# Binding an exposed strand on a polyketide cyclase family protein

An exposed strand offers backbone hydrogen bonds, but water already satisfies them, and it solvates the nearby charged side chains too. A binder has to repay the cost of displacing that water. This is the problem on the target here, a polyketide cyclase / dehydrase and lipid transport protein from Pseudomonadota, whose site combines strands, polar loops and charges of both signs.

Target sequence: MPKVYNSIVVDAPVERVWSRIRNFHDFSWAPSLIKSCKKVGGGGGYSVGARRLLNGEFLDTLIAYSEIERRIMYSMDEGPSPVSSGEIYNYVGNLHLLPVTIDDTTFVEWSGSWESASTEAVEYMNTVYRSLLADLAAEFTSESRRSEWIDQ

Starting minibinder, 94 residues: MEERRPLLTLRIKGNDDSFYVTYEYYDDDGDFGYFTVEFKKDDENFTDDAIAEARKKLREIFDIDDESVFEKLEEAVEEAAEDNGRYAIHVRRR

Predicted structure:
């Protein structure tokens, strides 16, 4: 069974990191690879059964969600080559946040497992998860934040 | 959440290599969606290109042709390009 495991430490408290990523339909924290996200079907972003279409090509379903553990598990039902539905099967992704209490930071681990003989999918998914984790860490490096409301 | 649900939110951010403008919206069915346009900072025109693309997207996709929105957008892009900060512009109907 092919699998990948990647991790990073994010310089922010676990509740802040979780708040940013916990909505299944809001992937805007990882713009290097994920250029778009559309809700599919009727399920909200915190409910098992929620579906999302990323970049018009990754179709994911939320299969387990835990606020207490700060864990998201999902299937990837469709994807581009080398992770298309004809090339890999039964993909399960697992995103998990843990507090690093001594300095109030967050350990983020992201794993995936699937059925396939292809080594190309392993290298591809490692590249994907490493890019996503790097973007997540970068999300919390800026101190400057501004928000404005404009009436049209 | 009608009073806290903008017509469109533009989120602007950058890092050392890239500059991103994200357009968050709700479609005609009320479903949340977004897309992000990336500009590489090794292009000396990246700030001007980001402003031009955003004006185009606002007019053509979101039917927003409002100079006060465009002025705030330009300010936010220029500030975000200088300090790598995070900026959001929430546009609402009144």
């Amino acid at each position: 069974m092919p699998k990948v495991y990647n991790s990073i430490v994010v310089d922010a408290p676990v509740e802040r990191v979780w708040s940013r990523i916990r909505n299944f339909h809001d992937f805007s924290w990882a713009p290097s690879l994920i250029k778009s996200c559309k809700k599919v079907g009727g399920g909200g972003g915190y409910s098992v059964g929620a579906r999302r279409l990323l970049n018009g090509e990754f179709l994911d379903t939320l299969i387990a969600y835990s606020e207490i553990e700060r864990r998201i598990m999902y299937s990837m039902d469709e994807g581009p080559s080398p992770v298309s539905s004809g090339e890999i099967y039964n993909y399960v992704g697992n995103l998990h946040l843990l507090p690093v209490t001594i300095d109030d930071t967050t350990f983020v681990e992201w794993s995936g497992s699937w059925e396939s003989a292809s080594t190309e999918a392993v290298e591809y998914m490692n590249t994907v998860y490493r890019s996503l984790l790097a973007d997540l860490a970068a999300e919390f490096t800026s101190e400057s934040r501004r928000s404005e409301w404009i009436d049209q | 959440m009608e009073e806290r649900r903008p017509l469109l939110t533009l989120r602007i951010k950058g890092n050392d290599d890239s500059f991103y403008v994200t357009y968050e919206y709700y479609d005609d069915d009320g479903d949340f969606g977004y897309f992000t346009v990336e500009f590489k900072k090794d292009d000396e025109n990246f700030t001007d290109d980001a402003i031009a693309e955003a004006r185009k997207k606002l007019r053509e996709i979101f039917d927003i042709d409002d100079e006060s929105v465009f002025e705030k957008l330009e300010e936010a892009v220029e500030e975000a390009a200088e300090d790598n900060g995070r900026y959001a512009i929430h546009v609402r109907r009144r």

All structures and outcomes here are computed predictions, and none is a measurement. Each round is compared with the working design, the best one so far.

## Strand 4 and its neighbours

Round 1 assesses R86V with H90F, and predicted binding is weaker than that of the starting design. Both positions keep their backbone pairing, but valine lacks binder Arg86's salt bridge to target Glu139 and hydrogen bond to the target Ala138 backbone. Phenylalanine likewise gives up binder His90's hydrogen bond to target Ser147. Either polar loss could be responsible.

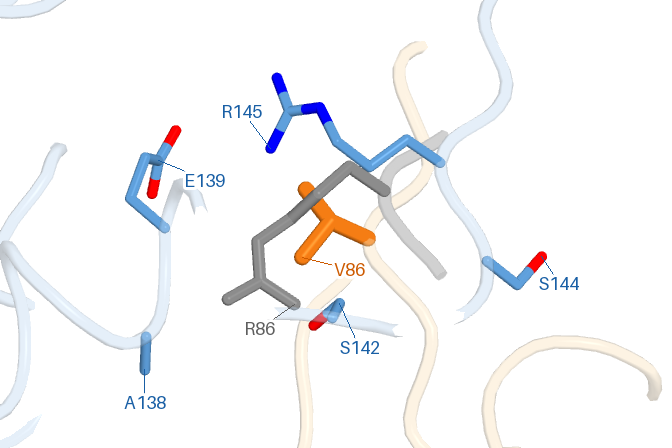
R86V near target Ala138, Glu139 and Arg145, with the old side chain gray, the new one orange and target residues blue. Throughout, dashed lines are the polar contacts of just the one model drawn; only those that persist from model to model count as bonds in the text.

In round 2, scoring places G85F with H90G below the working design in predicted binding. Binder Phe85 gains contact with target Ser144 and Arg146, while Gly90 has no side chain to meet target Ser147 and Trp149. The new packing apparently fails to cover the losses.

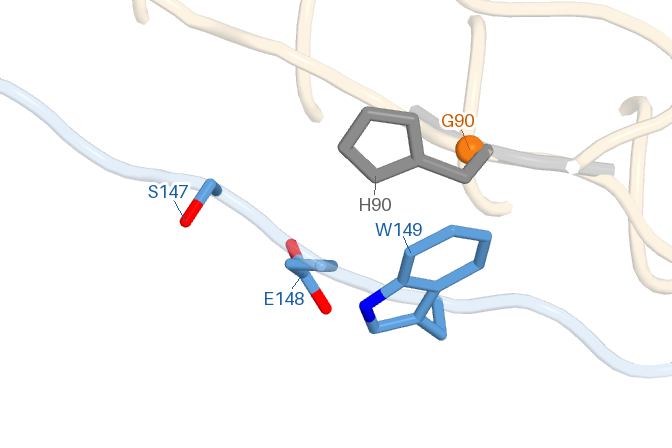
H90G beside target Ser147, Glu148 and Trp149.

Round 3's computed binding verdict, for F35V with A88T: worsened. Binder position 35 still only grazes the target, and Thr88 keeps alanine's contacts, so the contacts do not explain the drop.

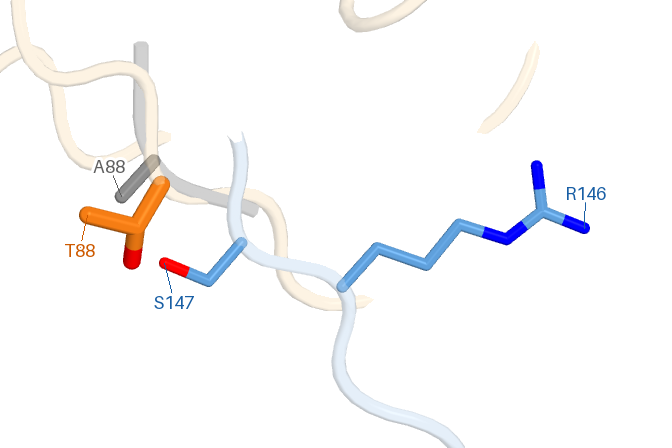
A88T beside target Arg146 and Ser147.

For round 4, consider E38Q with R86Y. Predicted affinity is lowered. Binder Glu38 and Arg86 form salt bridges with target Lys35 and Glu139, and both replacements remove a charge. That may matter, but the variant cannot be placed reliably on the target, so its contacts are unknown.

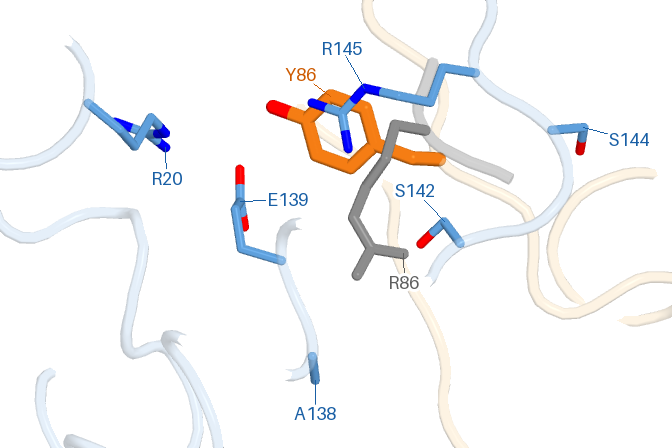
The site of R86Y, with target Ala138, Glu139 and Arg145.

Round 5 assesses V91I, whose predicted binding is on par with the working design. Either side chain only brushes target Ile150 and Gln152. The starting sequence remains the working design.

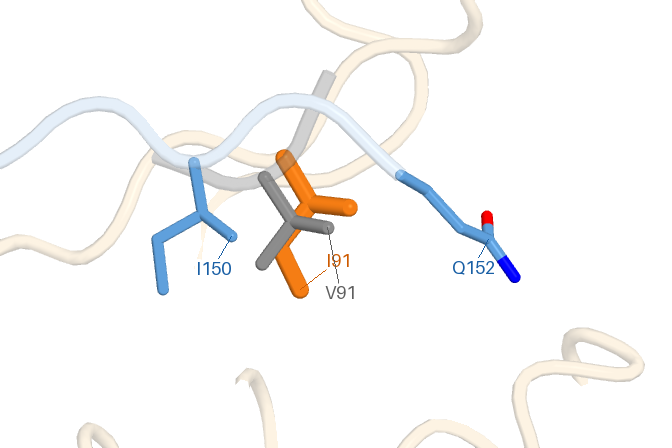
V91I near target Ile150 and Gln152.

## The binder's sheet and the target's loops

In round 6, the prediction places Y34Q with H90E above the working design. Binder Gln34 keeps tyrosine's hydrogen bonds to the backbone of target Phe27 and Ser28. Binder Glu90 adds a salt bridge to target Arg145, and the pose shifts: its backbone partners are now target Arg146 and Glu148 instead of Glu148 and Ile150. The new charge pair plausibly favors this two-residue slide, although neither replacement is tested alone. Both are carried forward.

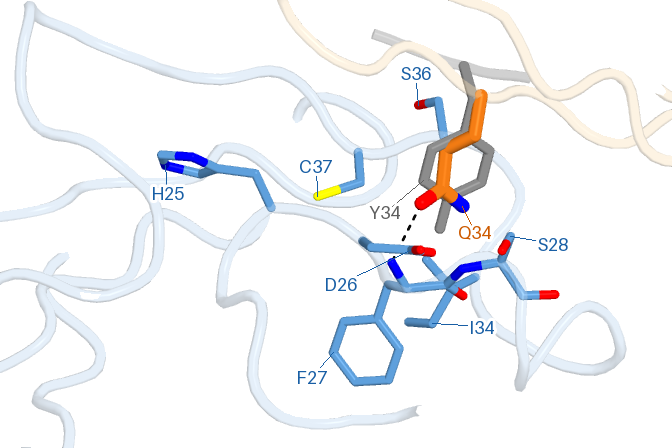
Y34Q among target Phe27, Ser28 and Cys37.

Round 7's computed binding verdict, for K13R: improved. In the shifted pose, binder Lys13 simply rests against target Pro31. Arginine keeps that contact and adds a hydrogen bond to the target Ser28 backbone and a salt bridge to target Glu139, probably because its broad guanidinium group can serve several partners. It joins the working design.

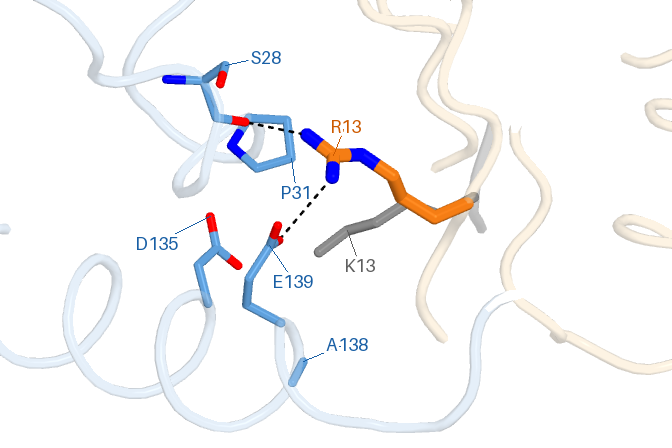
K13R with target Ser28, Pro31 and Glu139.

For round 8, consider D49E with R86Q. Expected affinity is lowered. Binder position 49, in helix 1, has no lasting target contact either way. Binder Gln86 hydrogen-bonds to the backbone of target Glu139 but loses the salt bridge, which makes the missing charge the likelier cause.

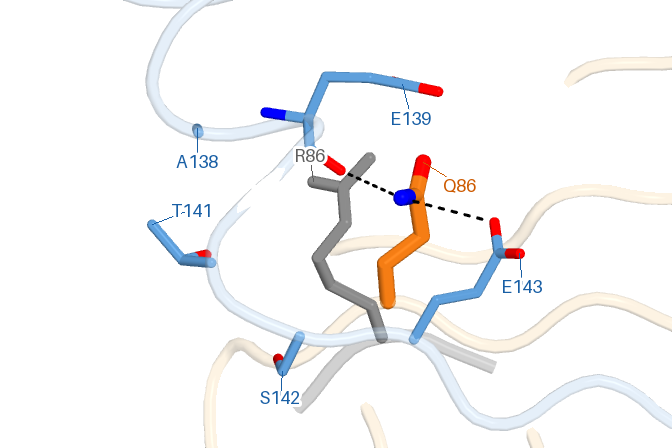
R86Q near target Glu139, Thr141 and Glu143.

Round 9 assesses F32P with V91I, and modelled binding is stronger. Binder Pro32 lies against target Asn23 and Asp26, where phenylalanine meets Asp26 and Ser28, while position 91 touches target Ile150 as before. Binder Asp27 and Asp29 gain salt bridges to target Lys39, so proline may help by settling the neighbouring turn. V91I alone makes no difference in round 5, but that is in the earlier pose. Both replacements are kept.

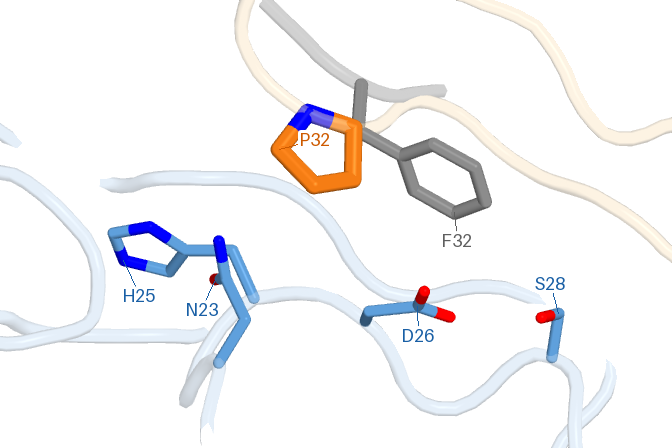
F32P beside target Asn23, Asp26 and Ser28.

## Along the target's terminal strand

In round 10, scoring places E38F with E90D far below the working design in predicted binding. Binder Phe38 still touches target Lys35 but cannot pair with its charge. The shorter Asp90 keeps the salt bridge to target Arg145 yet loses the hydrogen bond to target Ser147. Either loss may contribute.

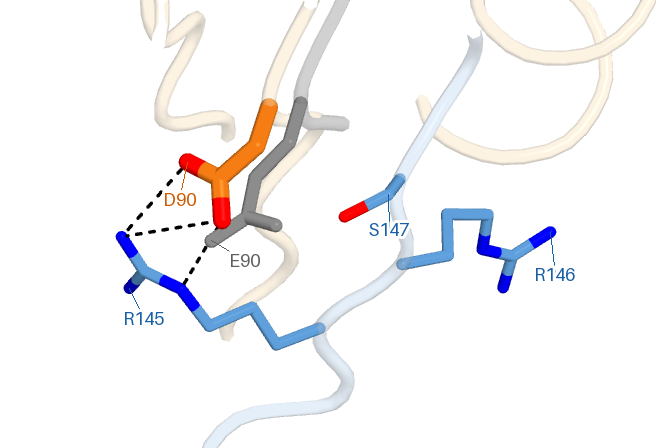
E90D with target Arg145, Arg146 and Ser147.

Round 11's computed binding verdict, for R94M: steady. Methionine loses the salt bridge to target Asp151, retains contact with target Trp149 and adds packing against Ile150. This terminal charge pair seems dispensable, though the working design keeps Arg94.

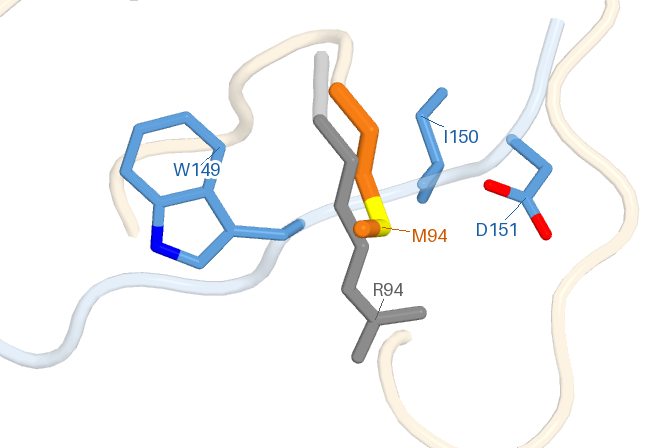
R94M beside target Trp149, Ile150 and Asp151.

For round 12, consider Y87W. Predicted affinity is neither raised nor lowered. The larger ring reaches target Arg146 as well as Ser144, while binder Arg13 loses its salt bridge to target Glu139. The changes may offset each other, and binder Tyr87 stays.

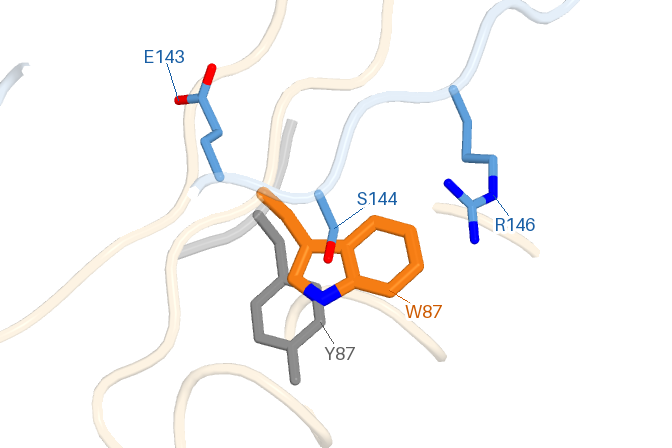
Y87W near target Glu143, Ser144 and Arg146.

Round 13 assesses S68Y with R93D, and predicted binding is far weaker. Binder Tyr68 trades serine's hydrogen bond to target Glu148 for contact with Ile150. Binder Asp93 loses arginine's hold on target Gln152, and the pose shifts. An added acid may be unwelcome near this acidic end of the target, but the two effects cannot be separated.

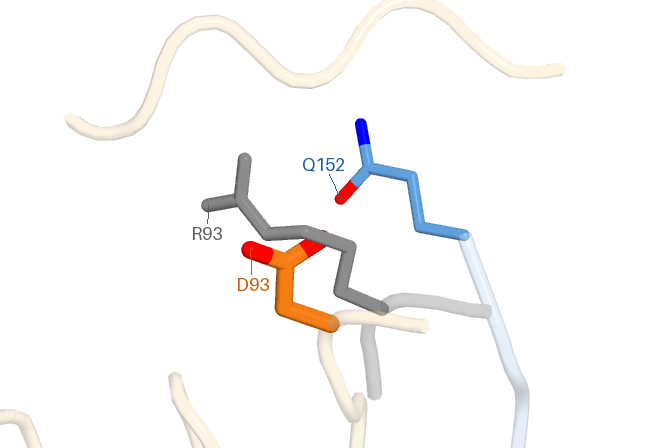
R93D near target Gln152, with the old binder laid onto the new pose.

In round 14, the prediction places A88V below the working design. Binder Ala88 fits against target Glu143 and Arg145 within the paired strands. Valine keeps the backbone bonds but loses the Glu143 contact, and binder Arg11 loses its salt bridge to target Glu139. A branched side chain seems to fit poorly here.

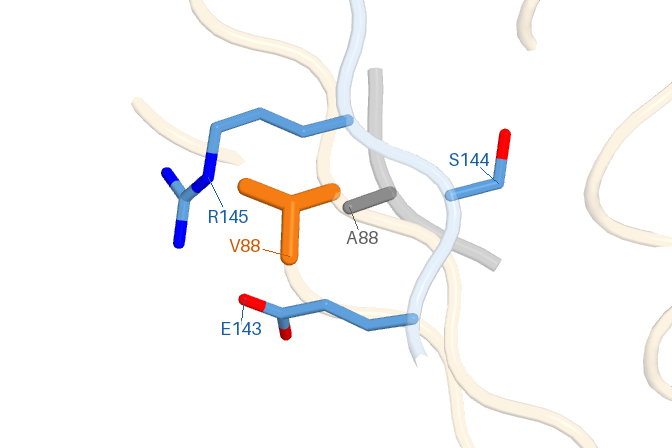
A88V against target Glu143, Ser144 and Arg145.

Round 15's computed binding verdict, for Y87R with A88T: greatly worsened. Binder Arg87 hydrogen-bonds to target Ser144 but brings a positive charge close to target Arg146. Binder Thr88, branched like valine, also loses contact with target Glu143. Repulsion and crowding may add up.

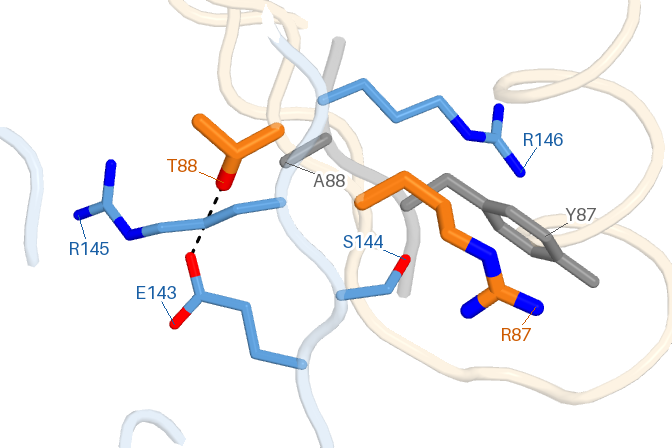
Y87R and A88T along target Glu143, Ser144, Arg145 and Arg146.

For round 16, consider S68Y with R94W. Expected affinity is sharply lowered. Binder Tyr68 loses the hydrogen bond to target Glu148, and Trp94 lies along target Trp149 to Asp151 without the salt bridge. Since round 11 tolerates losing that bridge, suspicion falls on Tyr68, though tryptophan's bulk could also matter.

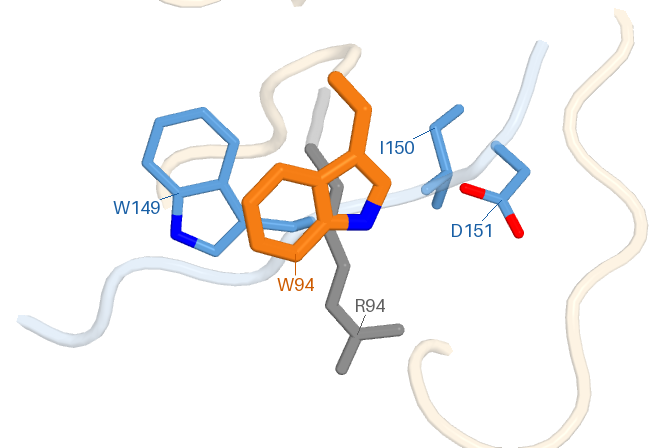
R94W beside target Trp149, Ile150 and Asp151.

Round 17 assesses I64L with E90Q, and modelled binding is weaker. Binder Leu64 gains contact with target Gln152. Neutral Gln90 still hydrogen-bonds to target Ser147 but loses the salt bridge to Arg145, and its backbone slides back to target Glu148 and Ile150. This supports the inference that a negative charge at binder position 90 sets the strand register.

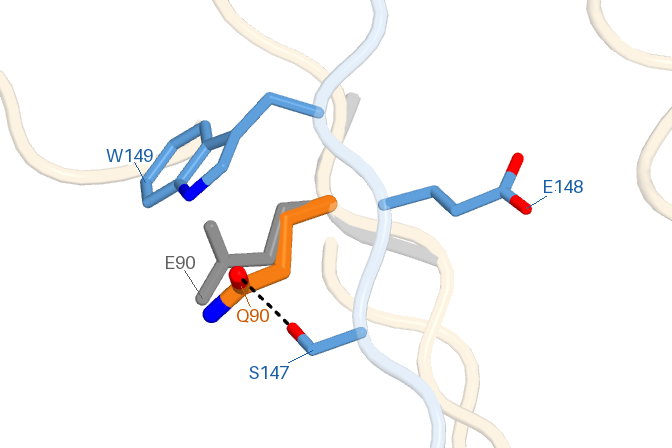
E90Q with target Ser147, Glu148 and Trp149, the old binder laid onto the new pose.

In round 18, scoring places A88N far below the working design in predicted binding. Asparagine loses alanine's packing against target Glu143 and Arg145, along with the backbone bond to target Ser144. The larger, polar side chain appears to disturb the strand pairing itself.

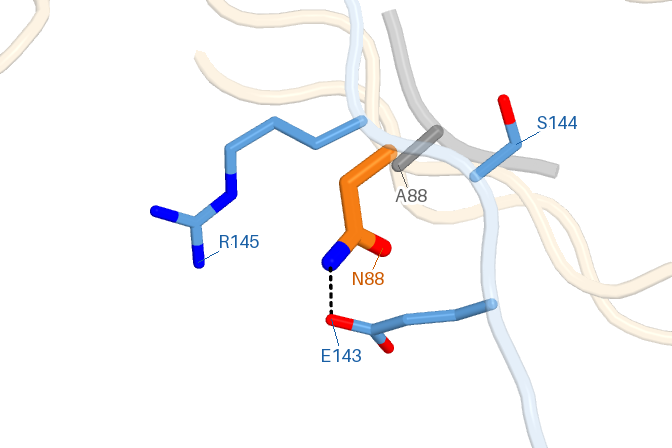
A88N against target Glu143, Ser144 and Arg145.

## The whole interface

The best design overall comes from round 9 and carries K13R, F32P, Y34Q, H90E and V91I. Its predicted binding is far better than that of the start, and its interface is modelled with confidence.

Final sequence: MEERRPLLTLRIRGNDDSFYVTYEYYDDDGDPGQFTVEFKKDDENFTDDAIAEARKKLREIFDIDDESVFEKLEEAVEEAAEDNGRYAIEIRRR

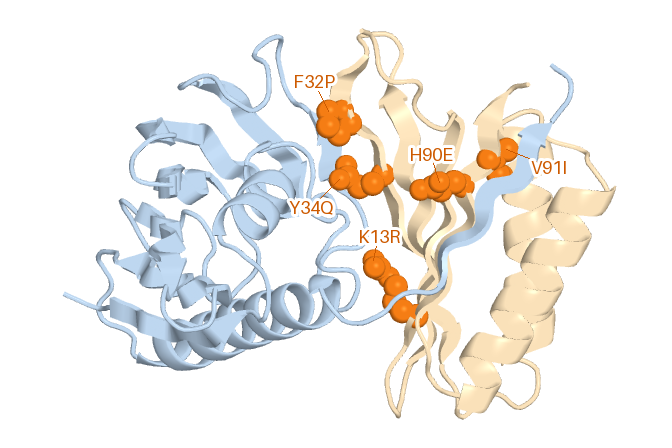
The final complex, with the target pale blue, the binder pale orange and side chains that differ from the start as orange spheres.

The predictions favor a binder whose strand 4 pairs with target Ser144 to Ile150. On that binder strand they favor glutamate at 90, which reaches both target Arg145 and Ser147, and a small alanine at 88. Arginine at 86, facing target Glu139, also looks preferred, although it is never replaced alone. Against the target's loops, the favored binder residues are arginine at 13 and glutamine at 34, both donating hydrogen bonds to backbone, with proline at 32. The evidence for the last two comes from paired replacements.

Binder positions 87, 91 and 94 tolerate tryptophan, isoleucine and methionine respectively, with no predicted gain from any alone. The predictions disfavor larger residues at 88 and, less certainly, tyrosine at 68, a positive charge at 87, an acid at 93, and removal of the acid at 38 that pairs with target Lys35.